# Interface edits in a nanobody designed against a Streptomyces anti-sigma factor antagonist

The target was an anti-sigma factor antagonist from Streptomyces, possibly a single domain of the full protein.

Target sequence: MTDSISVAKVTVELDVSTAGAMRKMLVDLVKQGRFFLVVDLTGVDHVDSTGVGVFIGVLKRIRAHDGALALVLTSDGVLRYFRWAGLTKVFPIFGTVDTAVEFLGREVPNAHA

Starting nanobody (VHH): EVQLVESGGGLVKPGGSLRLSCAASGFTLRRYAMAWFRQAPGKEREFVSAISAVDKTQYADSVKGRFTISRDNAKNSLYLQMNSLRAEDTAVYYCAATLYNPDDLSPPDTYDYWGQGTLVTVSS

The site comprised a loop from Phe91 to Gly95 and the helical surfaces flanking it. Target Leu79, Arg83 and Thr88 to Val90 faced the binder's CDR3, while Thr99, Glu102, Phe103, Arg106 and Glu107 faced CDR1 and CDR2. Numbering is sequential along each chain and follows no antibody scheme.

All structures and outcomes were computed, not measured experimentally. Each variant was made from the best design at that point, termed the current lead.

## The Phe103 helix and the central loop

Variant 1 combined V54I in CDR2 with Y100H in CDR3. Binder Val54 had rested against target Thr99, Glu102 and Phe103, its backbone hydrogen-bonded to Arg106, while binder Tyr100 had contacted Leu79, Arg83, Thr88 and Ile93. Predicted affinity increased, and the variant became the current lead. Ile54 added packing against target Arg106, and His100 hydrogen-bonded to target Arg83, as did the backbones of binder Asp109 and Thr110. Fuller packing, the new polar contacts or both may have contributed.

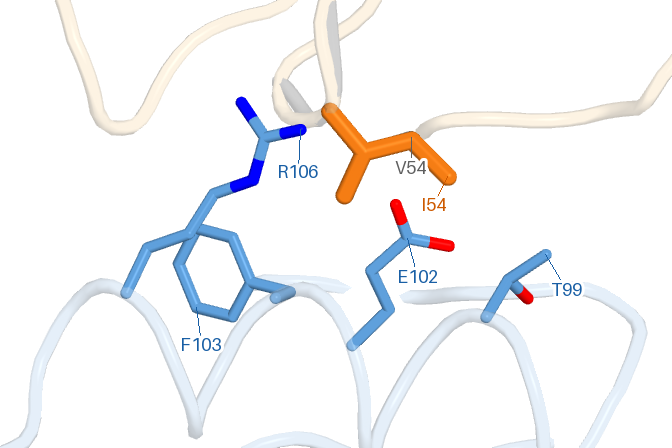
V54I beside target Thr99, Glu102, Phe103 and Arg106, with the old side chain gray, the new one orange and target residues blue. The close-ups each come from a single predicted structure, whose polar contacts are dashed; the description keeps to bonds found in a majority of the models.

Variant 2 carried R31F in CDR1, where the arginine lay against target Phe103 and near the similarly charged Arg63. It was a far poorer predicted binder. Phe31 contacted target Phe103 and Glu107, but its nonpolar ring was probably a poor partner for a carboxylate that had paired with Arg31 in the starting design.

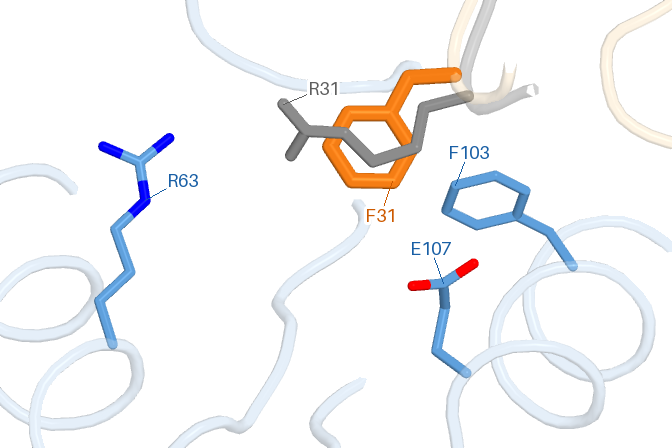
R31F with target Arg63, Phe103 and Glu107.

Variant 3 paired I54S with Y113K. Binder Ile54 had covered target Thr99, Glu102, Phe103 and Arg106, and Tyr113 in CDR3 had leaned on target Lys89. By the model, this variant was much less likely to bind. It could not be placed reliably on the target, so lost nonpolar surface at position 54 and repulsion between the lysines remained conjectures.

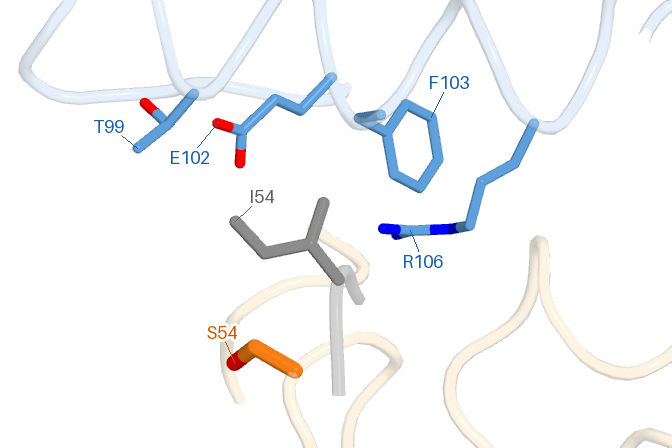
I54S with target Thr99, Glu102, Phe103 and Arg106.

In variant 4, D55G replaced a CDR2 aspartate that formed a salt bridge with target Arg106. The edit was expected to reduce affinity. Glycine only grazed the arginine, suggesting that the charge pair had been useful.

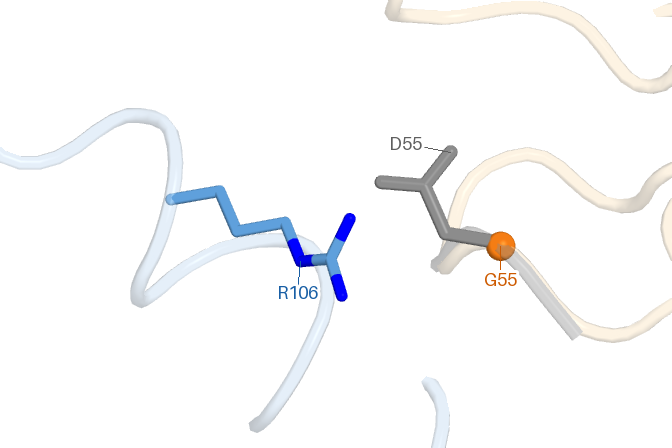
D55G with target Arg106.

Variant 5 introduced N101Q in CDR3, where the asparagine contacted target Phe94 and shared a main-chain hydrogen bond with Ile93. It was a better predicted binder and was carried forward. Gln101 kept both interactions. Binder Leu99 gained a main-chain bond to target Thr88, which His100 now also touched, while binder Thr110 lost its bond to Arg83. The longer side chain may have acted indirectly by reseating CDR3.

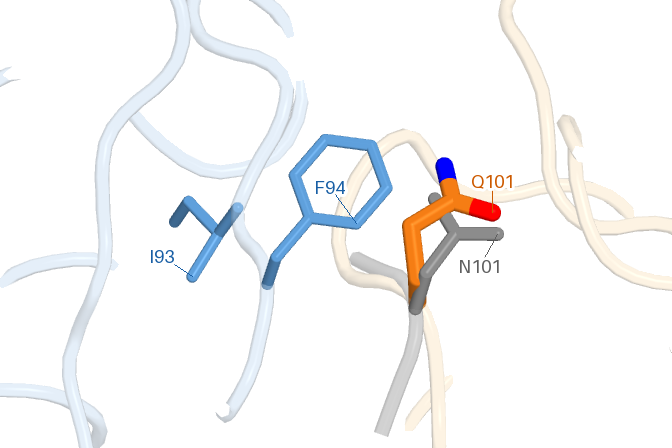
N101Q with target Ile93 and Phe94.

## Polar contacts at target Thr88, Glu107 and Arg83

Variant 6 combined S52D in CDR2 with D112A in CDR3. Ser52 had no persistent target contact, whereas Asp112 hydrogen-bonded to target Thr88 and lay against both it and Lys89. Predicted affinity decreased sharply. Asp52 stayed clear of the target, Ala112 kept only the Lys89 contact, and the bond from binder Leu99 to Thr88 disappeared. Loss of polar anchoring at Thr88 was a plausible cause, although the edits were not separated.

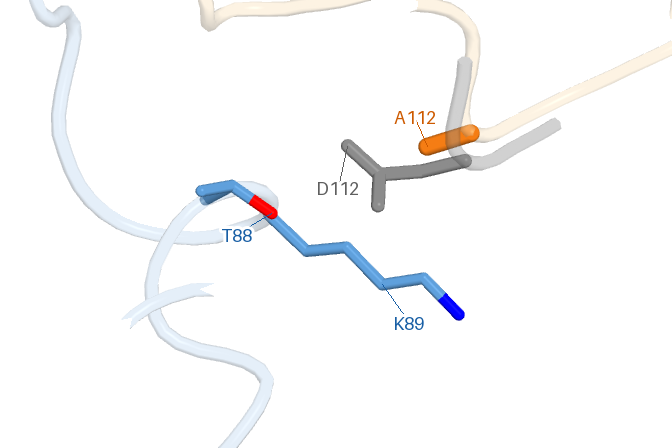
D112A with target Thr88 and Lys89.

Variant 7 carried R31H. In the current lead, binder Arg31 touched target Phe103 and formed a salt bridge with Glu107. The variant was less likely to bind, by the model. His31 retained the Phe103 contact and hydrogen-bonded to Glu107, but a shorter, mostly neutral side chain probably replaced the charge pair only in part.

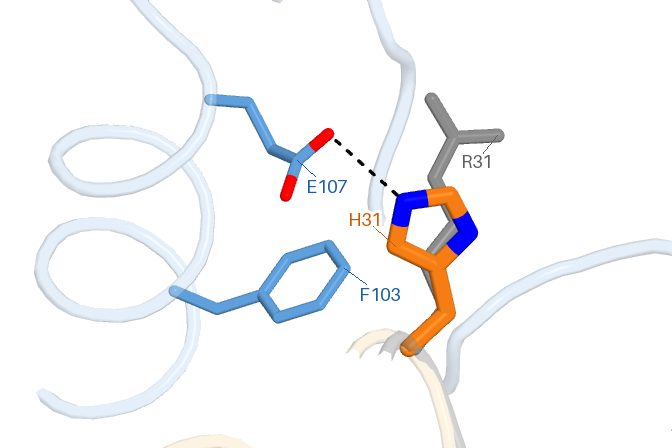
R31H with target Phe103 and Glu107.

Variant 8 made two CDR3 edits, D109Y and D112E. The Asp109 backbone had bonded to target Arg83, and Asp112 had engaged Thr88 and Lys89. Together the edits were expected to reduce affinity greatly. Glu112 still reached both partners and added a salt bridge to Arg83, but Tyr109 only brushed that arginine, and binder Leu99 lost its bond to Thr88. The larger side chains may have disturbed the loop more than the new charge pair could offset.

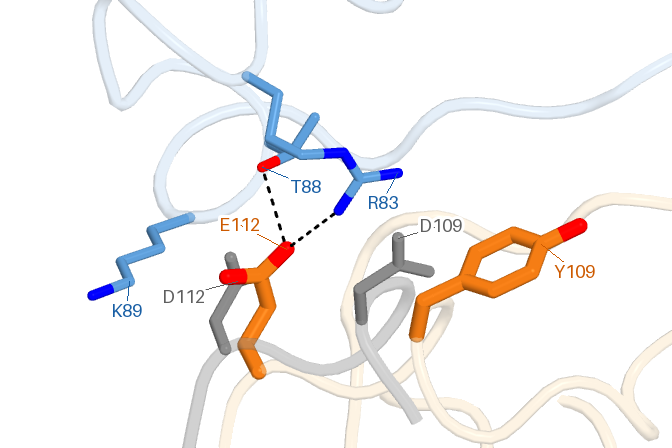
D112E and D109Y with target Arg83, Thr88 and Lys89.

Variant 9 brought together T28L in CDR1, T57I in CDR2 and D112A. Neither threonine touched the target consistently, while Asp112 contacted Thr88 and Lys89. The result was a much poorer predicted binder. Leu28 and Ile57 found no stable partner, and Ala112 touched only Lys89. As in variant 6, the missing Thr88 hydrogen bond was the likeliest explanation.

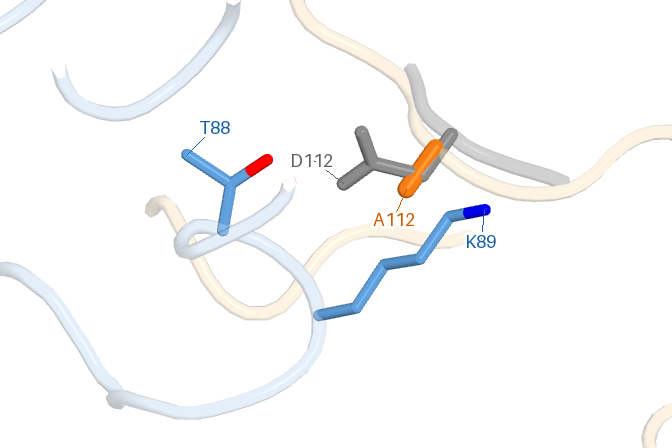
D112A beside target Thr88 and Lys89.

## The rim of the interface

Variant 10 joined S52D to the CDR3 edits D103E and P107G. Of the original residues, only Asp103 approached the target, skimming Gly95. Predicted affinity decreased. Glu103 lightly touched target Thr96, while Asp52 and Gly107 made no lasting contact. Binder Asp112 gained a salt bridge to Arg83, but target Thr88 lost its packing with Asp112 and its bond to Leu99. Exchanging rigid proline for glycine may have loosened CDR3.

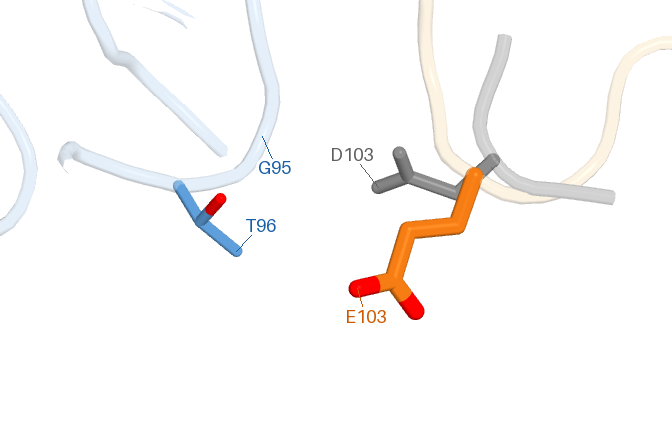
D103E with target Gly95 and Thr96.

Variant 11 paired T28L with T110I in CDR3. Thr28 had no regular partner, and Thr110 made only glancing contact with target Arg83. By the model, the variant was more likely to bind, and it became the current lead. Neither new residue added a contact, and target Thr88 lost its bond to binder Leu99 and its packing with His100 and Asp112. The contacts did not explain the gain.

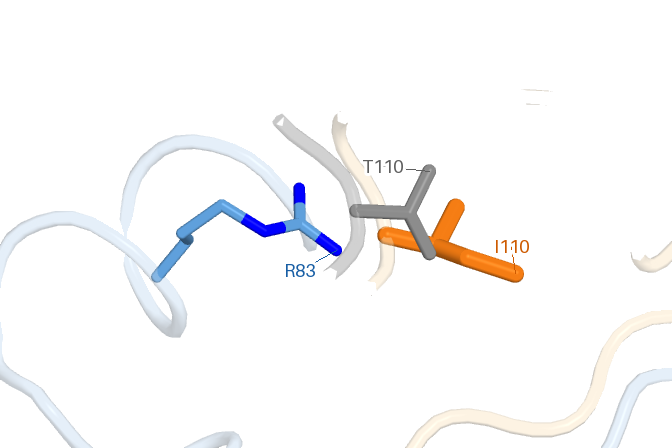
T110I with target Arg83.

## CDR3 along the central loop

Variant 12 combined A33L in CDR1 with H100L. Ala33 had no sustained target contact, whereas His100 lay against target Leu79 and Ile93 and hydrogen-bonded to Arg83. Predicted affinity fell steeply. Leu100 retained only Ile93, and Leu33 gained no partner. Loss of the polar ring may have been responsible, or the added bulk at position 33 may have crowded the binder's own loops.

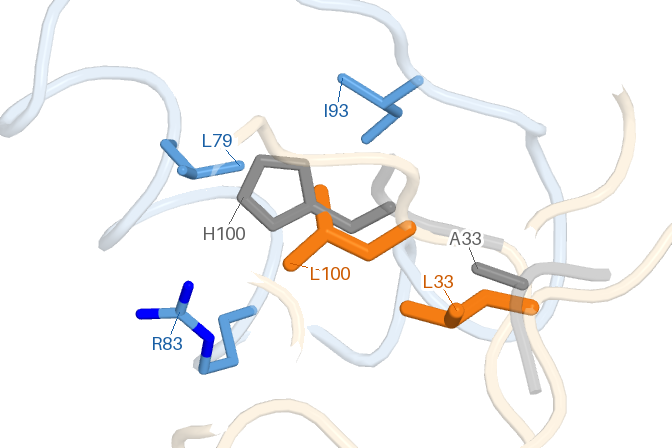
H100L and A33L with target Leu79, Arg83 and Ile93.

Variant 13 restored two starting residues through H100Y and Q101N. His100 had contacted target Leu79, Arg83 and Ile93, and Gln101 had engaged Ile93 and Phe94. This was a far poorer predicted binder. The Arg83 hydrogen bond was lost while the other contacts persisted, suggesting that histidine and glutamine together fitted this surface more closely.

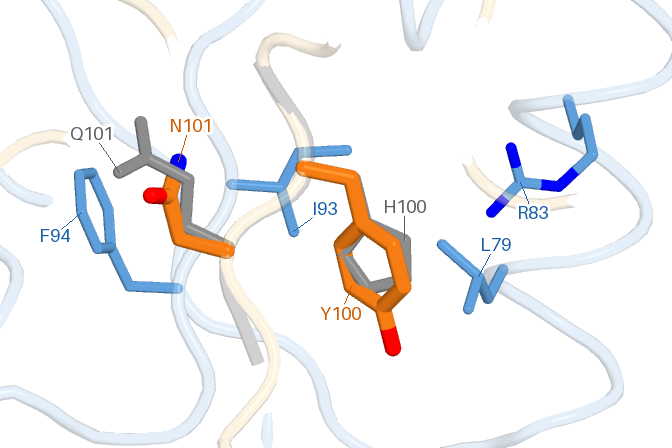
H100Y and Q101N with target Leu79, Arg83, Ile93 and Phe94.

Variant 14 carried D103E alone, at a binder position that now lacked any steady partner. Predicted affinity was essentially unchanged, and the edit was not kept. Glu103 just reached target Thr96 and Thr99, consistent with a peripheral position that tolerated either acid.

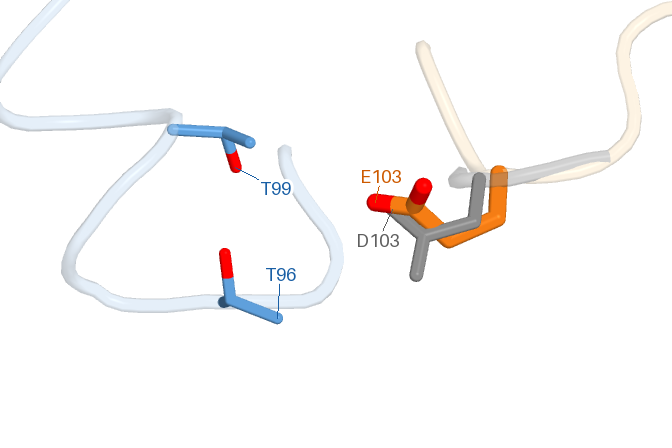
D103E with target Thr96 and Thr99.

Variant 15 paired L99Q with D112G. Binder Leu99 had nestled against target Lys89, Val90, Phe91 and Pro92, with a main-chain bond to Ile93, while Asp112 had engaged Thr88 and Lys89. The edits were expected to reduce affinity substantially. Gln99 kept the Ile93 bond and added one to the Lys89 backbone, but packed against only Phe91, and Gly112 scarcely reached Lys89. Both reduced hydrophobic burial and the absent Thr88 bond could have mattered.

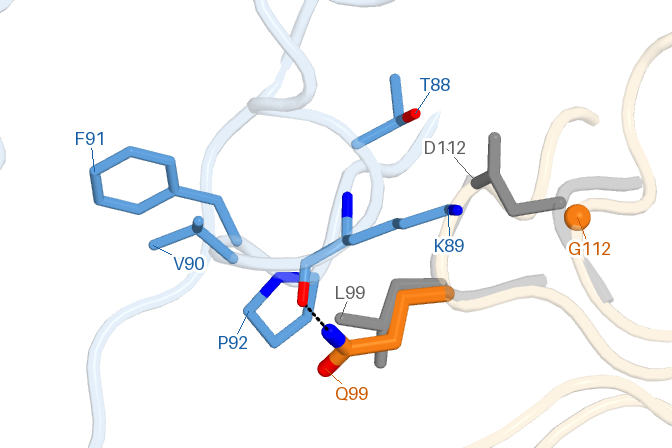
L99Q and D112G with target Thr88, Lys89, Val90, Phe91 and Pro92.

## The CDR2 flank and the start of CDR3

Variant 16 made three CDR2 edits, S52D, K56R and T57I. Lys56 had grazed target Thr99, and the other two residues had no consistent contact. The combination was expected to enhance affinity and became the current lead. Arg56 likewise grazed Thr99, and Asp52 and Ile57 added nothing, so the contacts offered no explanation. An effect on CDR2 conformation was possible.

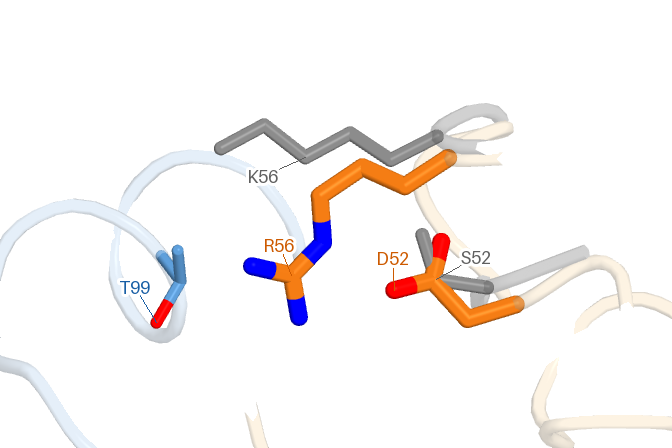
K56R and S52D with target Thr99.

Variant 17 introduced R56Y and L99Y. Arg56 had brushed target Thr99, and binder Leu99 had lain along target Lys89 to Pro92 while bonding to Ile93. The model rated the variant much less likely to bind. Tyr56 had no stable contact, and binder His100 regained contact with Thr88. Tyr99 preserved the packing but lost the Ile93 bond, perhaps because its ring held the two backbones apart.

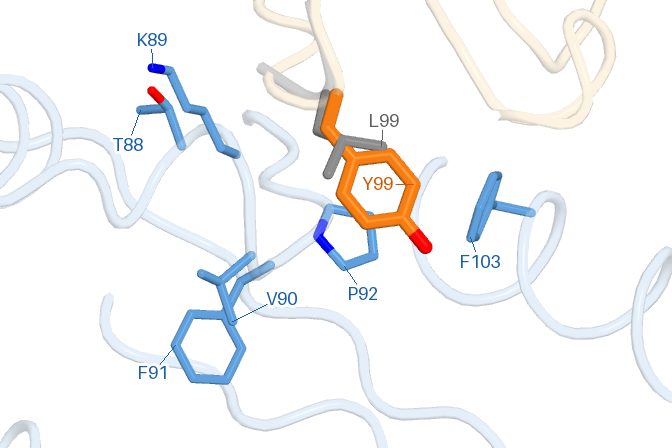
L99Y with target Thr88, Lys89, Val90, Phe91, Pro92 and Phe103.

Variant 18 carried H100D. In the current lead, the histidine rested on target Leu79 and Ile93, without its earlier bond to Arg83. A large decrease in predicted affinity followed. Asp100 formed a salt bridge with Arg83 and touched Thr88, but left both hydrophobic residues. Covering that nonpolar patch apparently mattered more than pairing with the nearby charge.

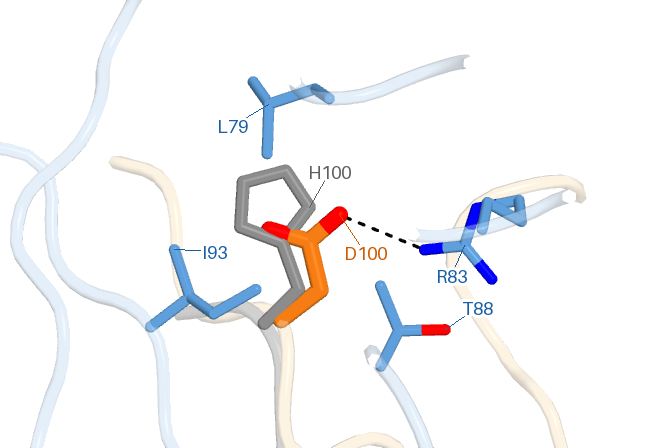
H100D with target Leu79, Arg83, Thr88 and Ile93.

## The complete interface

Variant 16 was the best design overall and a far better predicted binder than the starting nanobody, with a confidently modelled interface. It carried T28L, S52D, V54I, K56R, T57I, Y100H, N101Q and T110I.

Final sequence: EVQLVESGGGLVKPGGSLRLSCAASGFLLRRYAMAWFRQAPGKEREFVSAIDAIDRIQYADSVKGRFTISRDNAKNSLYLQMNSLRAEDTAVYYCAATLHQPDDLSPPDIYDYWGQGTLVTVSS

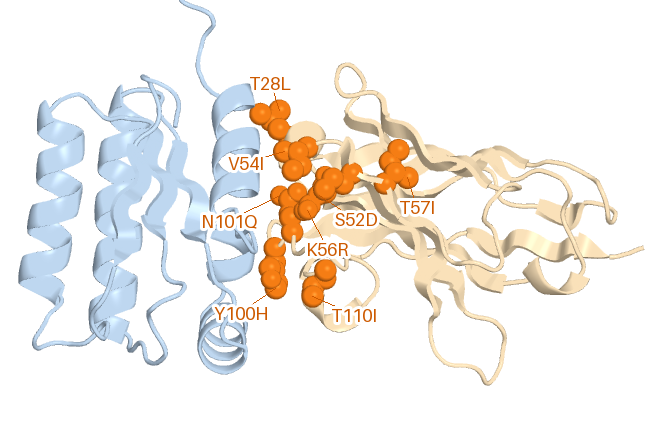
The final complex, with the target pale blue, the binder pale orange and side chains that differ from the start shown as orange spheres.

The predictions favored a CDR3 that bonded to the backbone of target Ile93 through binder positions 99 and 101. The preferred side chains were leucine at 99 against target Lys89 to Pro92, histidine at 100 over Leu79 and Ile93, glutamine at 101 beside Phe94, and aspartate at 112 bonding to Thr88. On the Phe103 helix, they favored a branched hydrophobic residue at binder position 54, flanked by binder Arg31 and Asp55 pairing with target Glu107 and Arg106, respectively. Binder Arg30 also paired with Glu107 but was never varied. Single edits supported the preferences at 31, 55, 100 and 101, whereas those at 54, 99 and 112 were inferred from combinations, and the gains at the rim remained unexplained.

The predictions argued against removing the charges at 31 and 55, placing a polar or aromatic side chain at 99, or shortening or lengthening Asp112. A new salt bridge to target Arg83 never accompanied a better predicted binder, and the model favored preserving the nonpolar packing and Ile93 backbone bonds of CDR3 over gaining that charge pair.